The target is the head-tail adaptor of bacteriophage SPP1.

Target sequence: MAVSQSATITAANTFTTPIQIIGWYNVSISRPSGVVGTLGGTTATVQRSFDNGVTWLDLKQWIVTAEEYGFEPEGSLIRVGVKTAQYVLSVNVRIGHEGGMTK

Starting nanobody, numbered sequentially along the chain: DVQLVESGGGLVQPGGSLRLSCAYSGSTYPPKIVDWYRQAPGKERELVAGIVRNFLTGADSTNYADSVKGRFTISRDSAKNTVYLQMNSLKPEDTAVYYCNALLVVRGKLYLYWGQGTQVTVSS

This is the structural model for those sequences.
Amino acid sequence: MAVSQSATITAANTFTTPIQIIGWYNVSISRPSGVVGTLGGTTATVQRSFDNGVTWLDLKQWIVTAEEYGFEPEGSLIRVGVKTAQYVLSVNVRIGHEGGMTK
Amino acid sequence: DVQLVESGGGLVQPGGSLRLSCAYSGSTYPPKIVDWYRQAPGKERELVAGIVRNFLTGADSTNYADSVKGRFTISRDSAKNTVYLQMNSLKPEDTAVYYCNALLVVRGKLYLYWGQGTQVTVSS
């Protein structure tokens, strides 16, 4: 059972494996170098699904590195990645319950 | 109207040096981040070096790709609205079009701008 999902995104239309989240979660958008900066033209997107991954809704997007929190009061599947037509350079992404783990 | 213009590219022998300039205009706000990227023919655009302004302290932080550490230096001259990339000990694998990429923060919103690029060719 994973409390987080991460990936190095190297292609368009590519996302982390979805995880079920209720409550607080962390999002990390980083360059392979690990330092703060632009994403070189890539846009990273966090998405939610209420229908077990059949459809996905955009929550937030980034064009720079970021360390942020989100909140899902109802519970949903959450993933982070790069949408079709939004890939230029690889980006490291991570999402999970780093500080909100419960039963 | 924000514009970024790169200059300083050219042909140089291996072991030589060039200084690239990225001049930014059209905004009263200096960029928070300026990154230099390069793209060789048939290859993906890759990060070379970056400079990040801490608006609270006014200090800049710099970072470099491993392939250029110790050879390239990025710097900012705010009075001239210009970011420089000093490239020393150039190698044939440094041959590429070099682009600057700037992030501006204007009233809490992020805006990303690219220059048109400048060619660097390292060849004997």

All structures and binding outcomes here came from computation, and none was measured.

The first trial was L112I, and the predicted call was worse binding. The binder's L112, in CDR3, had rested against target T38, but with isoleucine no reliable pose emerged. Isoleucine branches closer to the backbone than leucine, which may have made it a poorer fit. The starting design remained the reference.

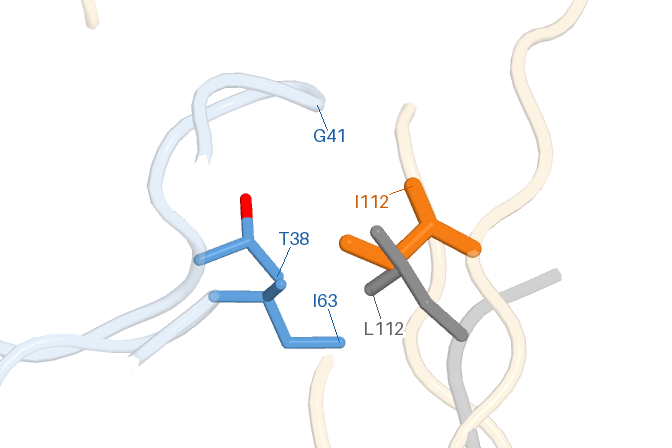
L112I near target T38, G41 and I63, with the old side chain in gray, the new one in orange and target residues in blue. Each close-up shows one of several predicted models, with close polar atoms joined by dashes; the discussion ignores those that don't recur across predictions.

Should the binder carry N101V, the next prediction ran, its affinity would rise. This CDR3 asparagine had packed against target T38 and hydrogen-bonded to it, whereas valine only grazed it. Lost contact does not explain an improvement, though a small nonpolar side chain may be cheaper to bury than an amide. N101V became part of the reference.

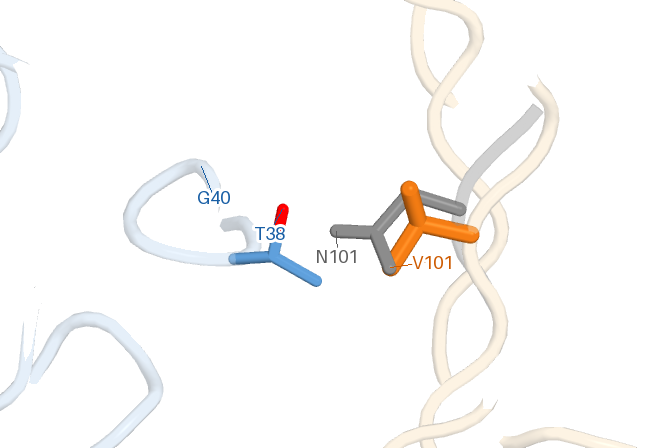
N101V beside target T38 and G40.

For D35F, the predicted binding outlook was strongly negative. The binder's D35, in CDR1, had formed a salt bridge with target R31 and hydrogen bonds with T38, including its backbone. Phenylalanine can supply neither and needs more room, which probably explains why the variant had no dependable pose. The aspartate stayed.

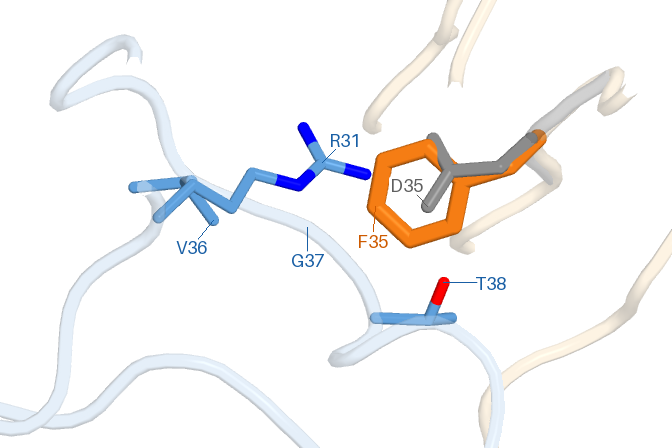
D35F laid onto the earlier pose, with target R31, V36, G37 and T38.

On I33L + L103R, the computed call was weaker binding. The binder's I33, in CDR1, had lain against target G37, and its L103, in CDR3, against I63 and V64. The variant docked differently, with L33 against target Y69 and the backbone of R103 hydrogen-bonded to that same tyrosine. A charge may have been unwelcome on the original nonpolar patch, but either replacement could have contributed. Neither was kept.

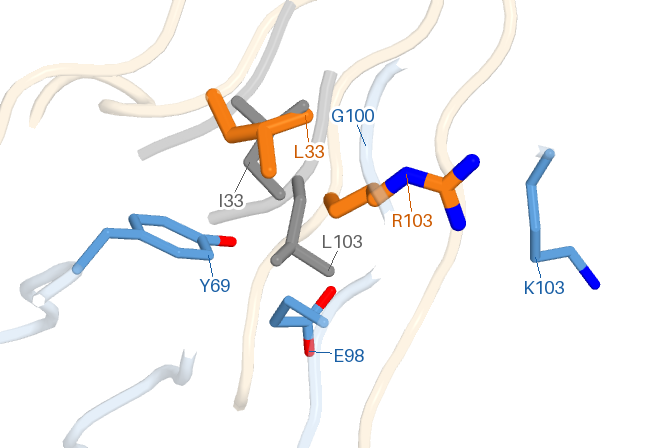
I33L + L103R near target Y69, E98, G100 and K103, with the old binder laid onto the new pose.

With D35Y + V52F, affinity was expected to fall steeply. The pair put aromatic rings in place of the aspartate that bonded to target R31 and T38 and the CDR2 valine that touched target V36. No trustworthy pose was found. Losing D35 could have been enough, judging by D35F, so the pair said little about position 52 and was set aside.

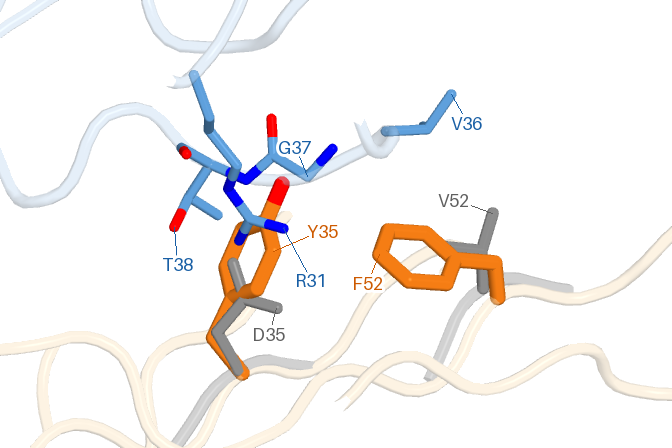
D35Y + V52F laid onto the earlier pose, with target R31, V36, G37 and T38.

L103V had a roughly neutral predicted outlook. The shorter side chain kept its contact with target V64 but no longer reached I63, while the binder's I33 also came to rest on V64. That small gain may have offset the loss. The reference kept its leucine.

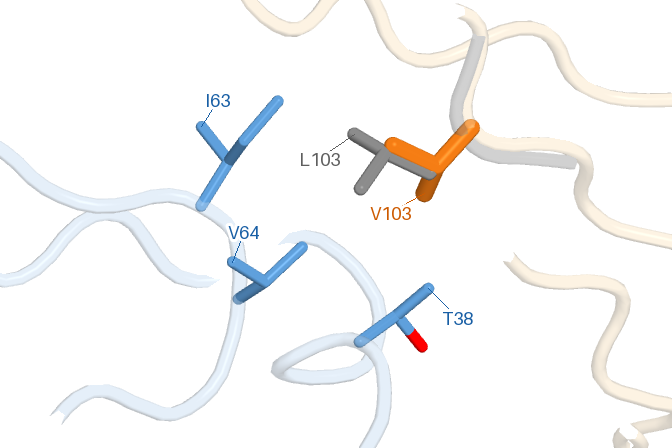
L103V with target T38, I63 and V64.

For I33L + V101N, the modelled verdict was much weaker binding. Binder I33 had sat on target G37 and V101 had just brushed T38, but the variant could not be placed with any certainty. Restoring the asparagine undid an earlier gain, although the leucine's share of the damage could not be separated out. The reference was unchanged.

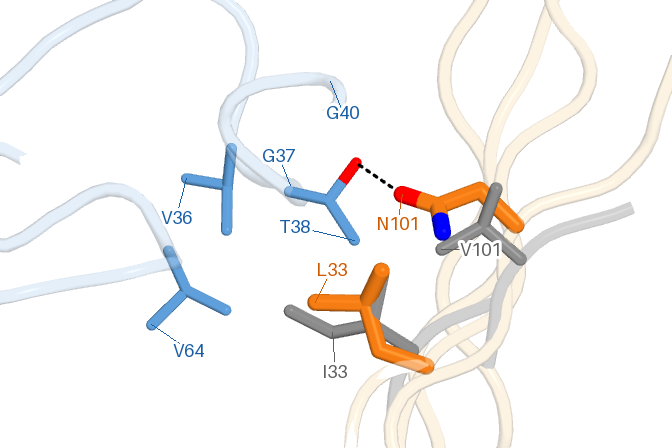
I33L + V101N with target V36, G37, T38, G40 and V64.

Were the binder to carry I33R, its affinity was predicted to drop sharply. Isoleucine had covered target G37, whereas arginine found no lasting contact and the binder took a different pose. Glycine offers no side chain for a charge to pair with, so this spot probably suited a less polar partner. The arginine was discarded.

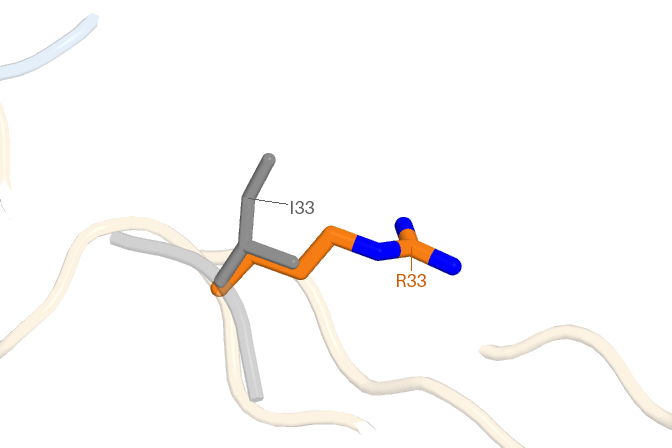
I33R, with the old binder laid onto the new pose and no target residue close enough to draw.

The computed outlook for I33Y was positive. Where isoleucine had met only target G37, tyrosine spread across G37, T38 and V64, plausibly because a broad ring lies well over exposed backbone and small side chains.

Contacts shifted elsewhere too. In the binder's framework, E44 gained a hydrogen bond and packing with target S90, and R45 settled against L89. Meanwhile binder D35 lost its salt bridge to target R31, N63 left target V35, and L103 left target V64. I33Y joined N101V in the reference.

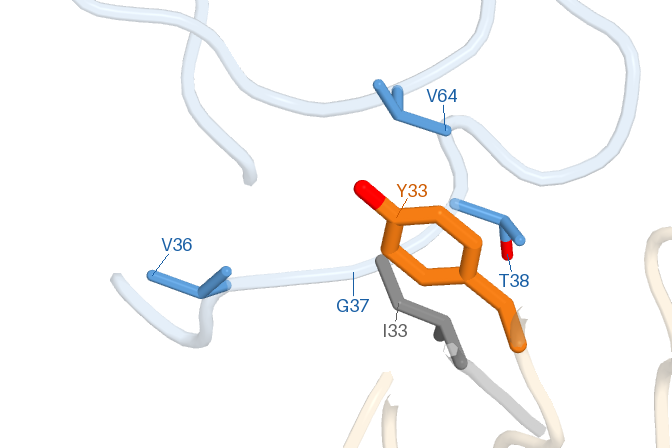
I33Y with target V36, G37, T38 and V64.

V101E + L103F drew a predicted call of far weaker binding. The binder's valine had lightly touched target T38 and its leucine had leaned on I63; with both replaced, no convincing pose remained. A buried charge at 101 or an oversized ring at 103 could each have been responsible. Neither went forward.

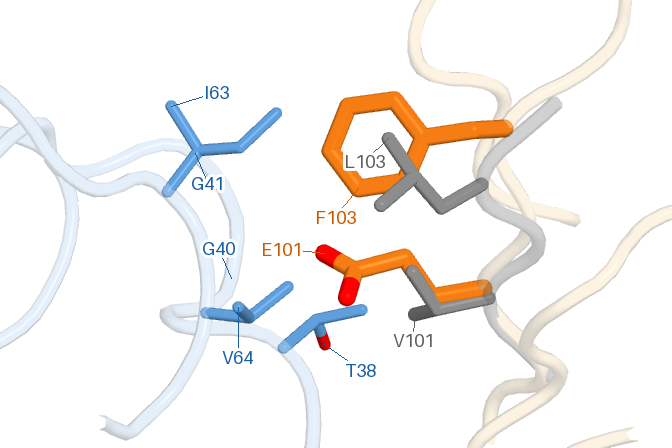
V101E + L103F laid onto the earlier pose, with target T38, G40, G41, I63 and V64.

Given V101W alone, the binder was expected to lose much of its affinity. Valine's faint contact with target T38 might have suggested space to fill, yet tryptophan left the complex without a reliable pose. The position probably had room only for something small, and valine stayed.

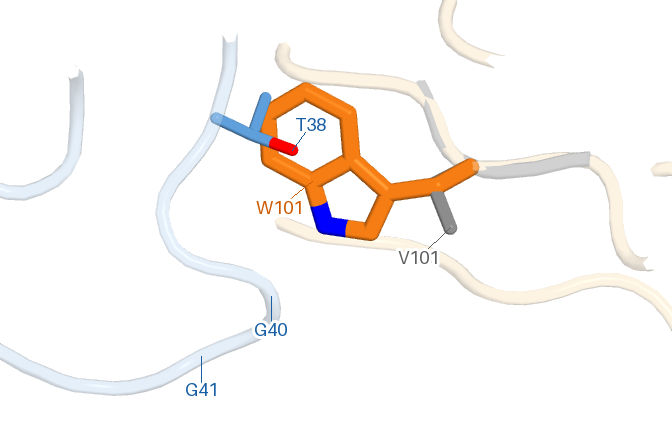
V101W laid onto the earlier pose, with target T38, G40 and G41.

For L103R + L110Y, the modelled outlook was strongly negative. Both CDR3 leucines had packed against target I63. In the variant's altered pose, the backbone of R103 hydrogen-bonded to target Y69, and Y110 merely skimmed R94, H97 and E98. Both trials containing L103R had now moved the binder toward Y69, which cast suspicion on the arginine without isolating it. The reference kept both leucines.

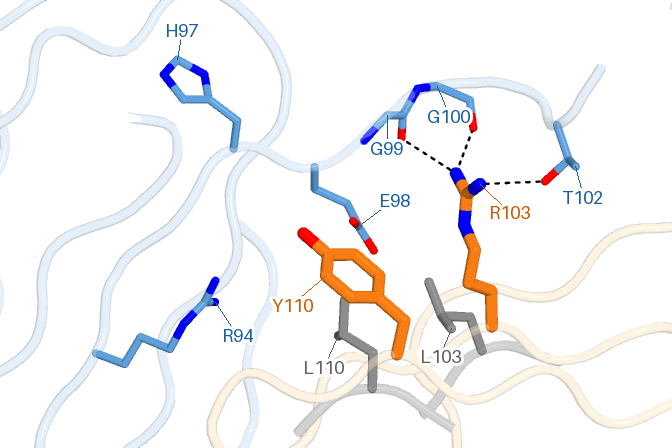
L103R + L110Y near target R94, H97 and E98, with the old binder laid onto the new pose.

The predicted call on L103I was much worse binding. Leucine had touched target I63, and isoleucine reached T38 and V64 as well. Binder D35 regained its salt bridge to target R31, while N63 and V101 picked up packing on target V35 and T38, respectively.

Against that, binder Y33 came off target T38, framework Y37 lost its hydrogen bond to the T38 backbone, and E44 lost one to target Y87. Those losses may have outweighed the gains, but the contacts did not clearly account for so large a drop. The replacement was not kept.

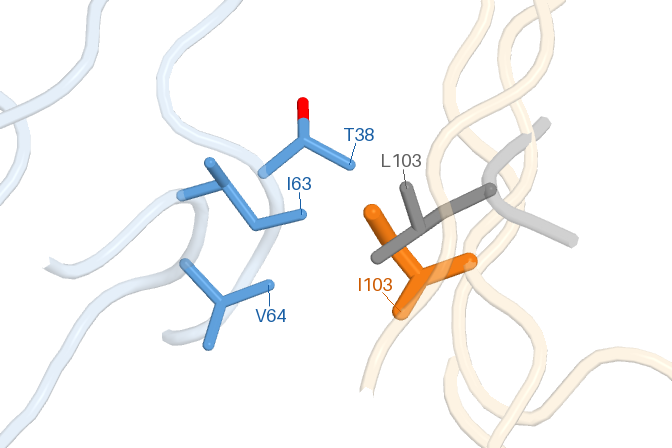
L103I with target T38, I63 and V64.

Should the binder carry V101N + L103W, its computed affinity would fall a long way. The light touch of V101 on target T38 and the packing of L103 on I63 gave way to a complex with no credible pose. Asparagine had already fared worse than valine at 101, and tryptophan may have added crowding. Both were dropped.

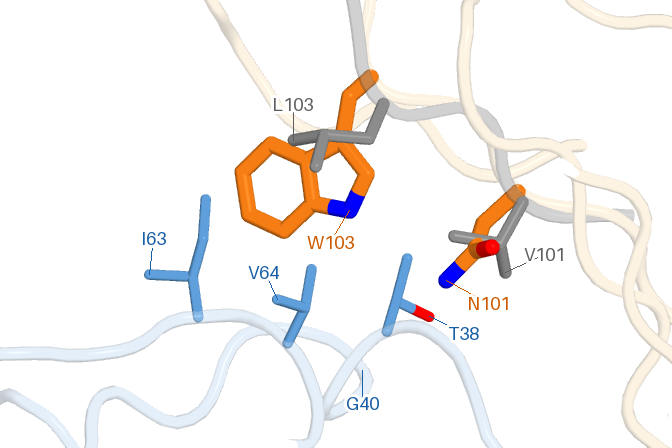
V101N + L103W laid onto the earlier pose, with target T38, G40, I63 and V64.

L112F came with a strongly negative predicted outlook. The binder's leucine had covered target T38 and G40, and phenylalanine kept those contacts while extending to G41. Nothing in that explained the decline. Since isoleucine had also done worse here, the position seemed sensitive to leucine's particular shape, and L112 stayed.

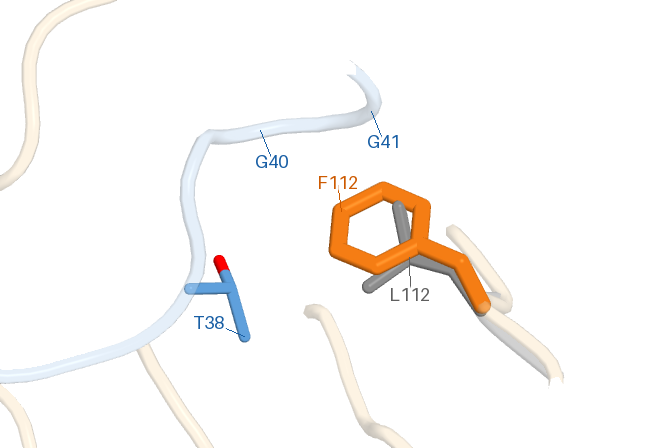
L112F with target T38, G40 and G41.

For V52I + L110I, the computed call was better binding. Binder V52 by now had no consistent contact with the target, and isoleucine just reached V36. At 110, isoleucine packed on target I63 as leucine had. Elsewhere, binder L103 gained contact with target T38 and L112 with G41, while Y37 stopped packing on G40. These modest nonpolar changes may have let CDR3 settle more snugly, though neither could be credited alone. Both entered the reference.

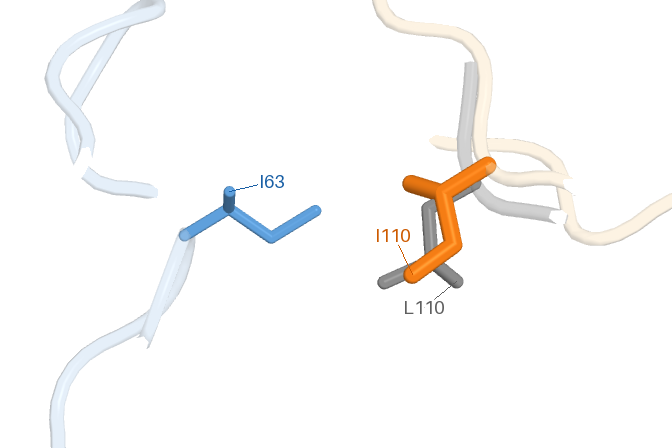
L110I, one replacement of the pair, beside target I63.

With Y33N + D35G, affinity was predicted to fall heavily. The pair removed the binder's ring over target G37, T38 and V64 along with the carboxylate that hydrogen-bonded to T38, and no dependable pose was left. Asparagine covers far less surface and glycine has no side chain, so either loss may have mattered. The reference stood.

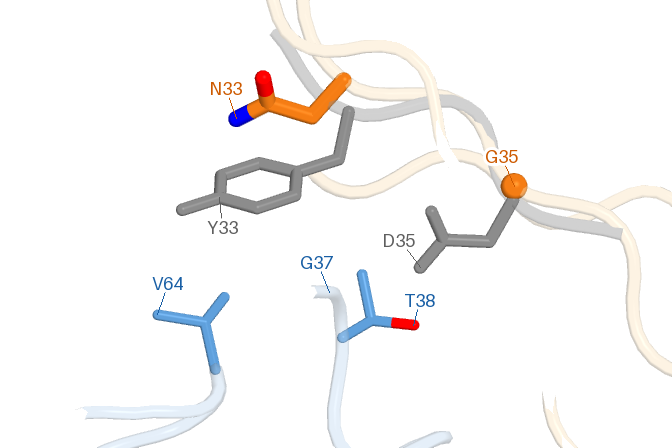
Y33N + D35G laid onto the earlier pose, with target G37, T38 and V64.

The modelled outlook for Y33L was strongly negative. Leucine held on to target G37 but gave up T38 and V64, and binder E44 lost its packing on target L89 and its hydrogen bonds to S90. The D35 salt bridge to target R31 returned, and binder Y37 and I52 packed on target G40 and V36, respectively, but these gains apparently did not compensate. Tyrosine was retained.

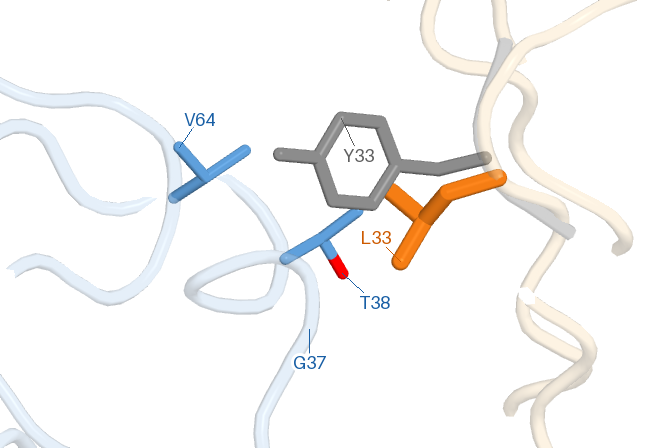
Y33L with target G37, T38 and V64.

The best design overall carried I33Y + V52I + N101V + L110I. It had a confidently modelled interface and was predicted to bind far better than the starting nanobody.

Final sequence: DVQLVESGGGLVQPGGSLRLSCAYSGSTYPPKYVDWYRQAPGKERELVAGIIRNFLTGADSTNYADSVKGRFTISRDSAKNTVYLQMNSLKPEDTAVYYCVALLVVRGKIYLYWGQGTQVTVSS

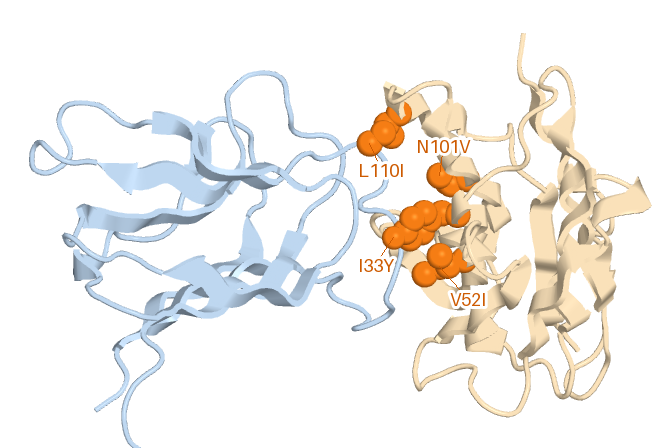
The whole final complex, with the target in pale blue, the binder in pale orange and side chains that differ from the start as orange spheres.

The predictions favored a binder built around the target's glycine-rich loop from G37 to G41, with T38 at its center. That meant a broad tyrosine ring at binder position 33, aspartate at 35 to hydrogen-bond with T38, a small nonpolar valine at 101, and leucine at 112 lying along the loop. Target I63 was best met by aliphatic side chains, leucine at 103 and isoleucine at 110, the latter favored together with isoleucine at 52.

The binder's framework carried much of the remaining interface, although it was never varied. Y37 and W114 hydrogen-bonded to the loop's backbone, E44 bonded to target Y87 and S90, and R45 packed on L89. Binder E46 formed a salt bridge with target R31, and L47 lay against R31, V35 and G37.

The predictions went against replacing D35, putting arginine or leucine at 33, adding bulk at 101, and exchanging L112 for isoleucine or phenylalanine. At 103, valine was tolerated in an earlier reference but isoleucine later fared badly, as did every pair placing arginine or an aromatic ring there. Extra contacts, even a recovered salt bridge, were no guarantee of better predicted binding. The favored designs kept their hydrogen bonds to T38 and surrounded it with closely fitting, uncharged side chains.